# Fitting a helical minibinder to an NAD(P)H-binding protein

How can a small protein grip a surface where nonpolar side chains lie among lysines, glutamines and aspartate? Burying hydrocarbon is favorable, but stripping water from a polar group is costly unless that group finds a new partner. Here the surface belongs to an NAD(P)H-binding protein from Companilactobacillus sp., and the binder has 85 residues.

Target sequence: MSTLMIIASGSSIEEVLIEQILKRTQLKLILYLGNKKMVEKYQDNERITAIDGNVLKTQALTKAMKSADIIFADIHGIDMGAETKSIIVAMDQSRNNRLILLNTSKKTDSLNESIHLLNRFGIDHTEIQPQLTSNQAEGLKATSSDVVADQVIQLISE

Starting binder: MIVSKEEYKKELNRLFKKIESYEDIYKFLSKYANDDVKKILKKMSKKKLELLVFFLEGLINEYEDEEKVDIDELFKDLDKKIKER

The two are predicted to dock like this:
């Protein structure tokens, strides 16, 4: 049984992702969240290990990451460079190499710098860019949450 | 030695962006190292040494509520990590 680690901000995107993974897969989850309320929400689910943690605390991140097989990260903090460096160190020390990176940031230059660092250190990464469809032509509203969940589950299933 | 956390983080970033050679990164990491740690560092690749700089930045980030860090304690923790490998 594989384990997905979610390094998250506690947004509705991650909530939808968690629920879809629990519903549609048999994966175990490690939730690495900087939000105590979100940790409490999931602490009673035996498939979920919820941790109130800071992505910049590299040693704690590494410890949590040792049980994971695939890493999903939502990086959009004030210092995306520091977050990326912390994730790279943790992945190296935990012997993880597969990263799914959520790209919702309007900070395109910061994201490109993060991708450059990931490439420099040989991390196998895939970026998910939520797509919003036009409401006027197709009549379908595809939320970022629905698109992300489908894409992550597709990537994990491969 | 007690230094400003934010100023030392800036120094680490300058080090990483300016390093062109193995020797520069080695000299930085080995500044306070004993002979045993120096021998281990000499066997590491440039990329491994760069990861140690990122690790050191991570140790500094553990000082959430402080404006200053003790470099001697940071390098003690770094040396401990180096020896575990």
């Amino acid at each position: 049984m594989s384990t997905l680690m979610i390094i998250a901000s506690g947004s509705s995107i991650e909530e939808v992702l968690i629920e879809q993974i629990l519903k549609r897969t048999q994966l175990k989850l490690i939730l690495y969240l900087g939000n105590k309320k979100m940790v409490e929400k999931y602490q009673d689910n035996e498939r979920i290990t919820a941790i109130d943690g800071n992505v910049l605390k590299t040693q704690a991140l590494t410890k949590a990451m040792k049980s994971a097989d695939i890493i999903f990260a939502d990086i959009h903090g004030i210092d995306m460079g520091a977050e990326t460096k912390s994730i790279i160190v943790a992945m190296d020390q935990s012997r993880n190499n597969r990263l799914i990176l959520l790209n919702t940031s309007k900070k395109t230059d910061s994201l490109n710098e993060s991708i450059h660092l990931l490439n420099r250190f040989g991390i196998d990464h895939t970026e998910i860019q939520p797509q919003l469809t036009s409401n006027q032509a197709e009549g379908l509203k595809a939320t970022s949450s629905d698109v992300v969940a489908d894409q992550v589950i597709q990537l994990i299933s491969e | 030695m007690i230094v400003s956390k934010e100023e030392y983080k800036k120094e680490l970033n300058r080090l990483f962006k300016k390093i062109e050679s193995y020797e520069d990164i080695y000299k930085f990491l080995s500044k306070y190292a004993n002979d045993d740690v120096k021998k281990i560092l000499k066997k590491m690749s440039k990329k491994k040494l760069e990861l140690l700089v990122f690790f050191l930045e991570g140790l500094i980030n553990e000082y959430e509520d402080e404006e200053k860090v003790d470099i001697d304690e940071l390098f003690k923790d770094l040396d401990k990590k180096i020896k575990e490998r």

None of these binders has been made or assayed, and all structures and outcomes are computed. Each round applies substitutions to the parent, the best design so far, and is judged against it.

## Helix 1 and the length of helix 4

Binder N13 hydrogen-bonds to target K85, while binder L51 rests against target D92 and F121. With N13→Q + L51→N, would the binder hold on more firmly? No, far less firmly, by prediction. No reliable bound arrangement emerges. A polar amide probably suits the aromatic ring of F121 poorly, although either substitution could be responsible.

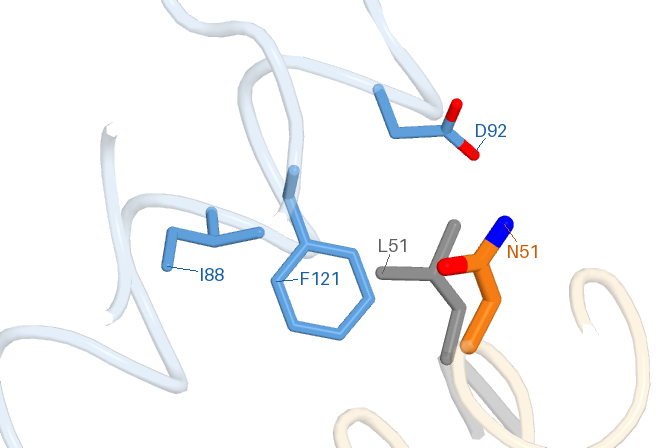
L51→N is laid onto the parent's pose near target I88, D92 and F121, with the old side chain gray, the new one orange and target residues blue. Each close-up shows one of several predicted models, with close polar atoms joined by dashes; the description keeps to bonds found in a majority of the models.

Binder F16 touches target L117, and binder L59 touches target Q59. What is the effect of F16→W + L59→K on affinity? Predicted affinity falls steeply, and the binder cannot be placed with confidence. The larger ring may fit badly, or the lysine may be costly to bury.

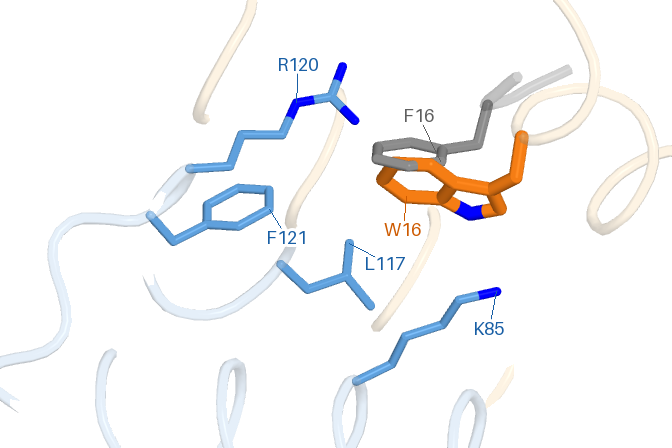
F16→W is shown with target K85, L117, R120 and F121.

Besides the contact of binder F16 with target L117, the parent has salt bridges from E57 to target K85 and from E64 to target K57. After F16→M + E57→N + E64→D, does it bind more or less avidly? Much less avidly, the calculation suggests, with no dependable structure to inspect. Removing one negative charge and shortening the reach of another could undermine both bridges.

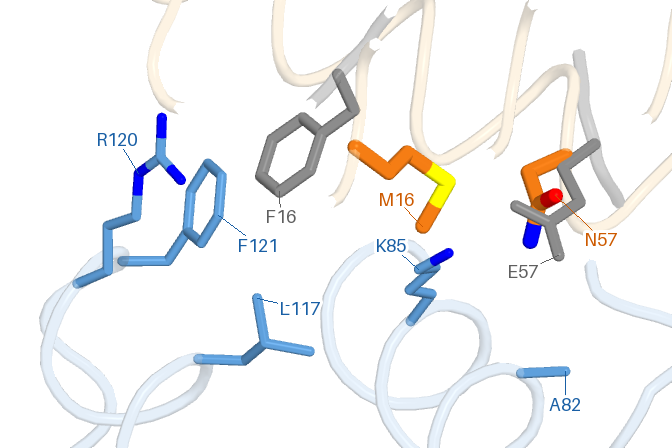
F16→M and E57→N are laid onto the parent's pose beside target A82, K85, L117, R120 and F121.

Binder L59 and E62 lie against target Q59 and K57, respectively. Would L59→M + E62→I give a firmer hold? No, the modelled hold is far weaker, and the binder's position is uncertain. Isoleucine removes an acid beside a lysine, a plausible cost that cannot be separated from the effect of methionine.

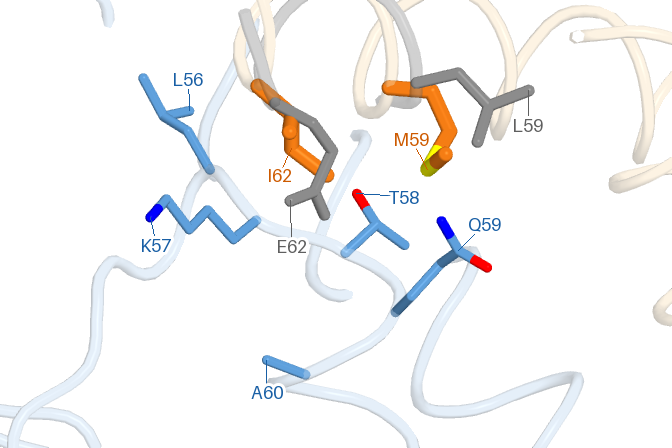
E62→I and L59→M are superimposed on the parent's pose with target L56, K57, T58, Q59 and A60.

## The rim around target K57 and Q59

Binder F16 meets target L117, binder E64 pairs with target K57, and binder V37 has no lasting partner on the target. How does F16→L + V37→L + E64→G affect affinity? Computed affinity drops sharply. L16 only grazes target K85, and neither L37 nor G64 makes steady contact. The lost interactions may matter, as may a looser loop or altered packing within the binder.

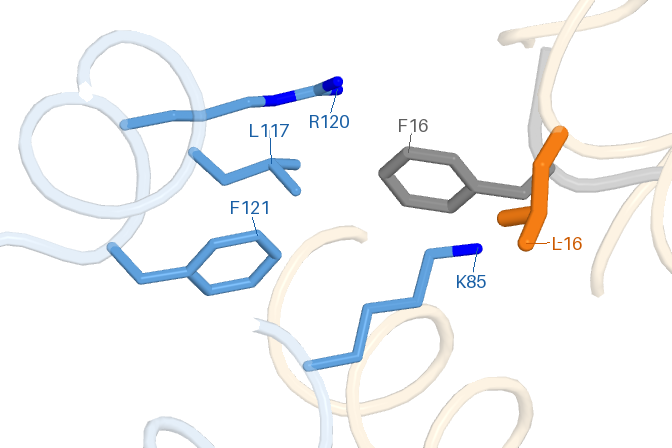
F16→L appears with target K85, L117, R120 and F121.

Binder K47 leans on target F121, and binder N61 on target L56. After K47→R + N61→D, is binding more or less avid? Less avid, according to the prediction. Both new residues keep those contacts, D61 adds a backbone hydrogen bond with target K57, and binder E62 gains a hydrogen bond to target Q59. However, binder E64 loses its packing and salt bridge with K57, which may outweigh the gains.

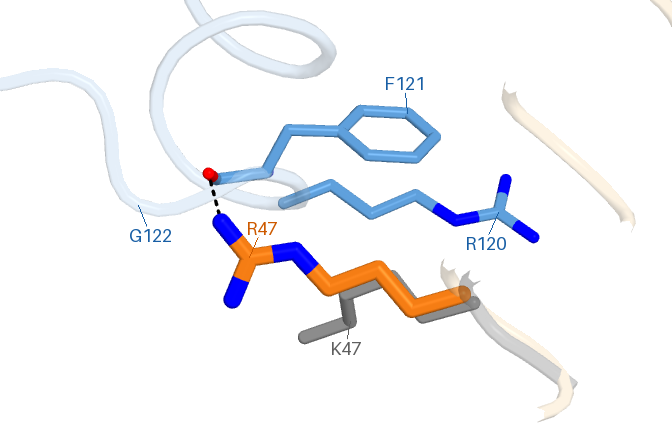
K47→R is drawn beside target R120, F121 and G122.

Binder K48 brushes target D92, binder G58 brushes target L56 and T58, and binder E64 bridges to target K57. Would K48→G + G58→L + E64→G tighten the grip? No, the predicted grip is much looser, and no convincing complex forms. Glycine at 48 could destabilize helix 4, glycine at 64 cannot form a salt bridge, and the branched leucine may fit awkwardly.

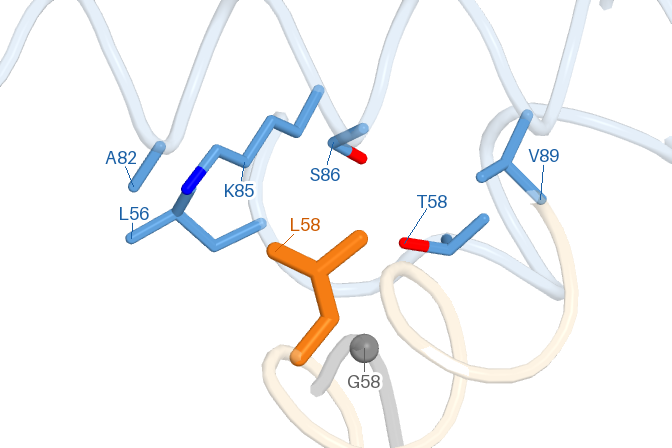
G58→L is shown among target L56, T58, A82, K85, S86 and V89.

Binder F55 covers target V89 and Q93, while binder L59 and E64 meet target Q59 and K57. What does F55→Y + L59→H + E64→Q do to affinity? Modelled affinity decreases greatly, and the bound geometry is unresolved. Two nonpolar side chains gain polar groups and an acid loses its charge, any of which might hurt.

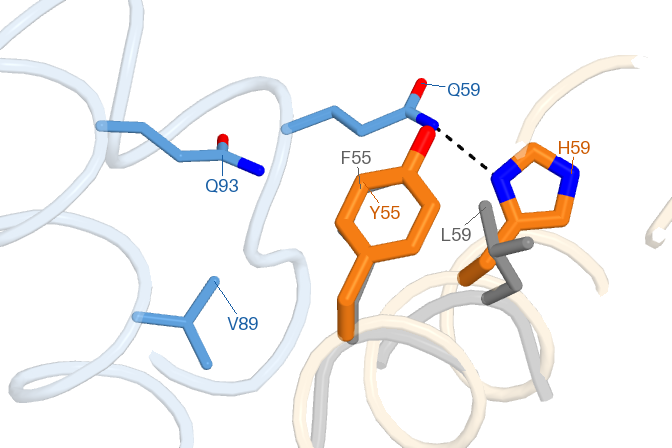
F55→Y and L59→H appear with target Q59, V89 and Q93.

## The patch around target V89 and F121

Binder F54 sits against target K85, V89 and F121, while binder F16 and K81 touch target L117 and Q93. After F16→L + F54→L + K81→M, is binding more or less avid? Apparently neither: predicted binding is about the same, and the starting design remains the parent. L54 keeps the same partners, L16 makes a backbone hydrogen bond with target R120, and M81 scarcely reaches Q93. Position 54 may need nonpolar bulk more than an aromatic ring, though the substitutions could offset one another.

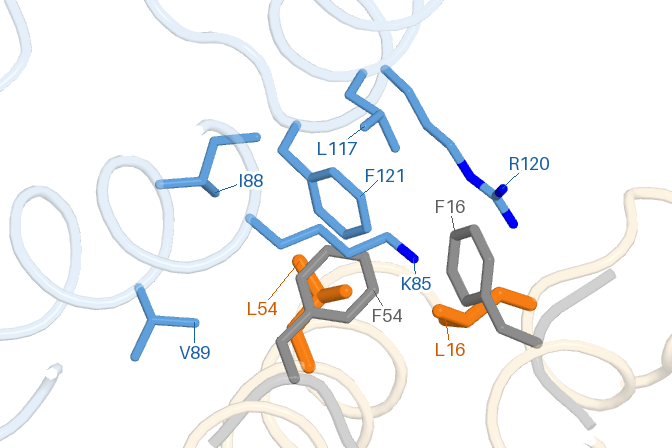
F54→L and F16→L are shown with target K85, I88, V89, L117, R120 and F121.

Binder L51 contacts target D92 and F121, whereas binder G58 only skims target L56 and T58. With L51→I + G58→M, would the binder hold on more firmly? Yes, more firmly in the model, and this variant becomes the parent. I51 keeps the old partners and adds target I88 and V89, while M58 settles against target T58, A82 and S86.

Other contacts shift as well. Binder F54 trades target V89 for I88, binder F55 gains target T58, and binder F16 and N61 leave target L117 and L56. Fuller packing along helix 4 probably explains the gain, with flexible methionine filling space that glycine leaves empty, but neither substitution is tested alone.

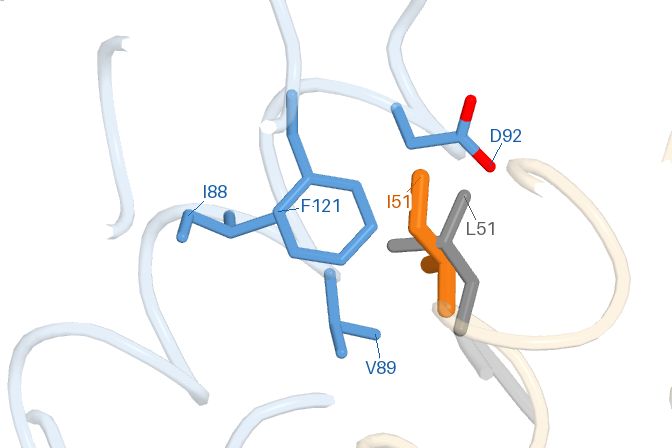
L51→I is drawn with target I88, V89, D92 and F121.

Binder F16 now rests on target R120, and binder K27 has no persistent target contact. What is the effect of F16→L + K27→N on affinity? Predicted affinity decreases. Neither new residue engages the target steadily. Leucine may be too short to reach R120 in this parent, and asparagine may weaken helix 2.

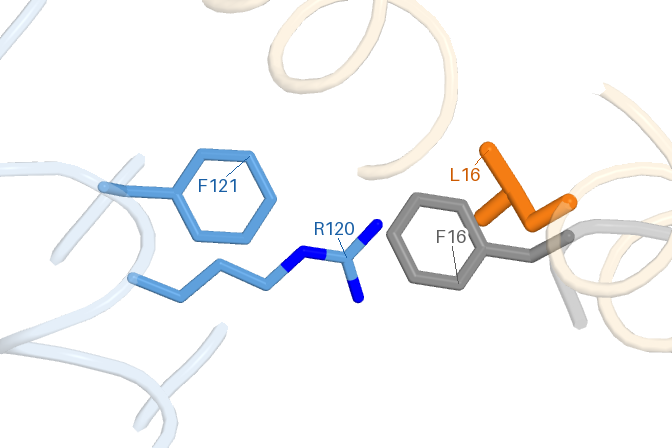
F16→L appears beside target R120 and F121.

## From target Q93 across to R120

In this parent, K81 hydrogen-bonds to target Q59, while binder L52 and I60 make no regular contact with the target. After L52→R + I60→V + K81→F, is binding more or less avid? More avid, the prediction indicates, and all three substitutions pass into the new parent. R52 forms a salt bridge with target D92 and a hydrogen bond to target Q93. F81 lies against target T62, V89 and Q93, with a backbone hydrogen bond to Q93, while V60 still has no steady partner.

Elsewhere, binder F54 returns from target I88 to V89, binder R85 hydrogen-bonds to the backbone of target D92, and binder N13 loses its bond to target K85. The benefit plausibly comes from extending the nonpolar contact, pairing the neighboring acid, or both.

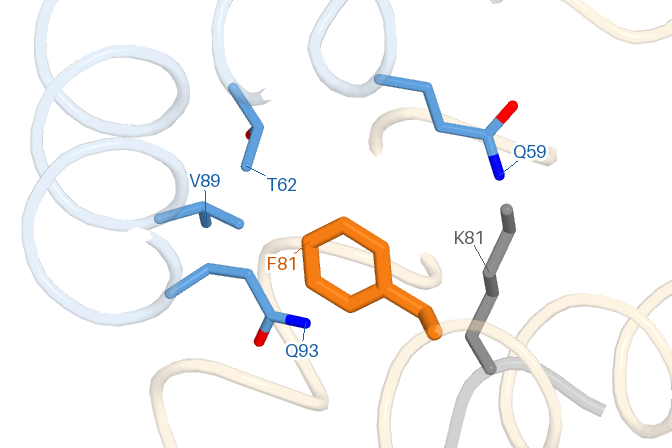
K81→F is shown with target Q59, T62, V89 and Q93.

Binder F16, I51 and F54 all touch target F121. F16 also meets target R120, I51 meets target I88, V89 and D92, and F54 meets target K85 and V89. Would F16→R + I51→S + F54→Y strengthen the hold? No, the computed hold is far weaker, with no trustworthy placement. All three substitutions add polarity around F121, which probably disrupts the hydrophobic cluster.

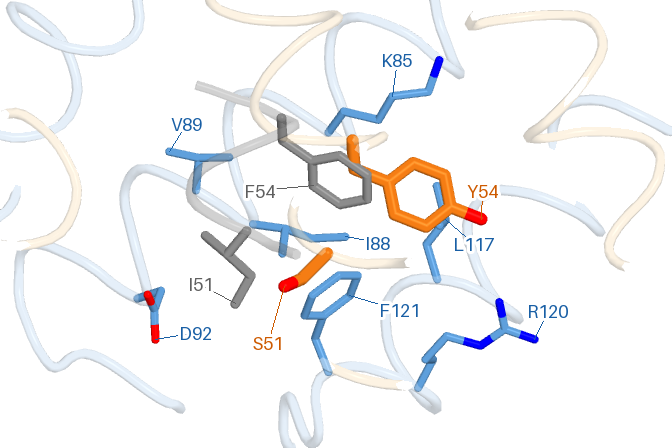
F54→Y and I51→S appear among target K85, I88, V89, D92, L117, R120 and F121.

Binder K47 touches target F121 and hydrogen-bonds to the backbone of target R120. Binder K48 pairs with target D92, and binder F81 covers target T62, V89 and Q93. How does K47→F + K48→L + F81→L affect affinity? Expected affinity falls greatly, and no well-defined complex results. Hydrocarbon cannot replace the lysines' polar bonds, and leucine may cover less surface than the ring.

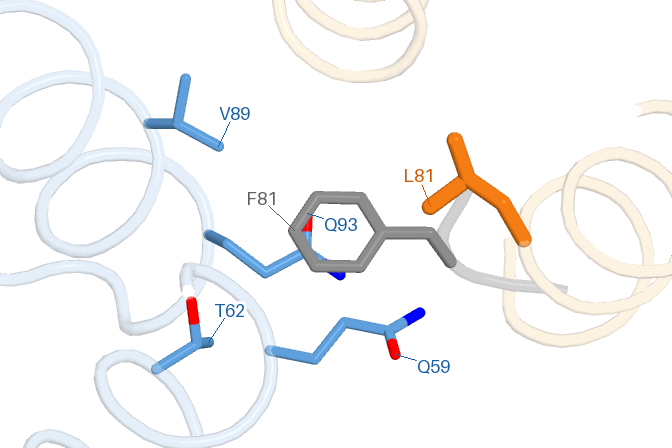
F81→L is laid onto the parent's pose near target Q59, T62, V89 and Q93.

Binder E50 bridges to target R120 and touches target F121. Binder F55 contacts target T58, Q59 and V89, while binder E84 just grazes target K66 and Q93. After E50→F + F55→R + E84→L, is binding more or less avid? Far less avid, by prediction, and the new contacts cannot be read reliably. Likely costs are the lost salt bridge and a charge placed against nonpolar V89.

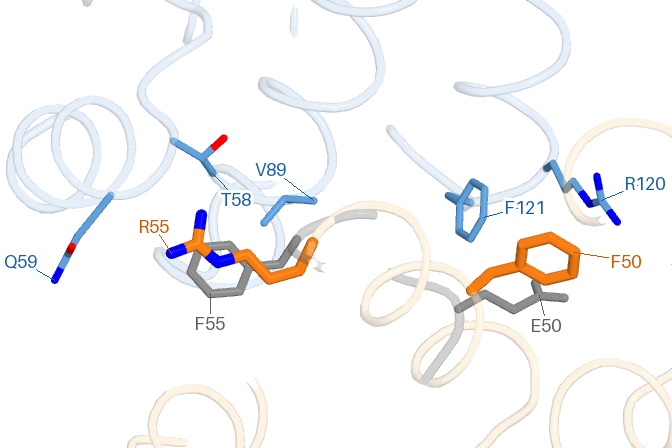
E50→F and F55→R are drawn with target T58, Q59, V89, R120 and F121.

## The whole interface

The best design carries L51→I + L52→R + G58→M + I60→V + K81→F and is predicted to bind far better than the start, through a confidently modelled interface.

Final binder: MIVSKEEYKKELNRLFKKIESYEDIYKFLSKYANDDVKKILKKMSKKKLEIRVFFLEMLVNEYEDEEKVDIDELFKDLDKFIKER

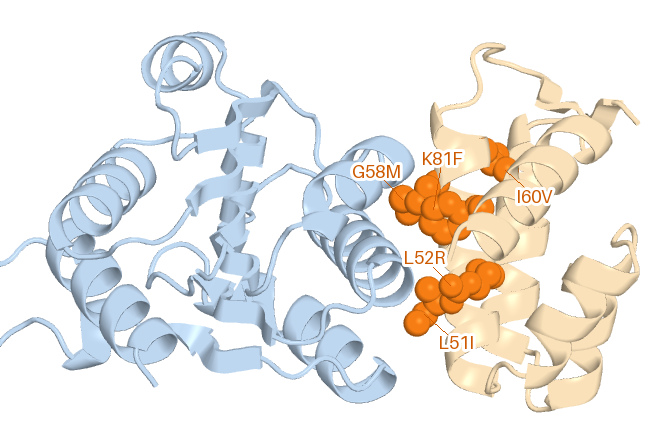
The final complex has the target in pale blue and the binder in pale orange, with side chains that differ from the start as orange spheres.

The predictions favor a nonpolar face on helix 4. Binder I51 and F54 cover the patch around target V89 and F121, with binder F16 alongside, and leucine appears tolerable at 54 in the starting design. Binder F55 and M58 extend the face toward target T58, and F81 adds an aromatic ring from helix 5 over target T62, V89 and Q93.

Around this core, they favor complementary charges: acids at binder 50 and 57 for target R120 and K85, and bases at binder 48, 52 and 85 for target D92. Binder K47 supplies a hydrogen bond to the target backbone, and binder E62 lies against target K57.

They disfavor variants that add polar groups at binder 51, 54 or 55, or that replace the surrounding charges with hydrocarbon or glycine. Because every round combines substitutions, each preference for a single position remains an inference.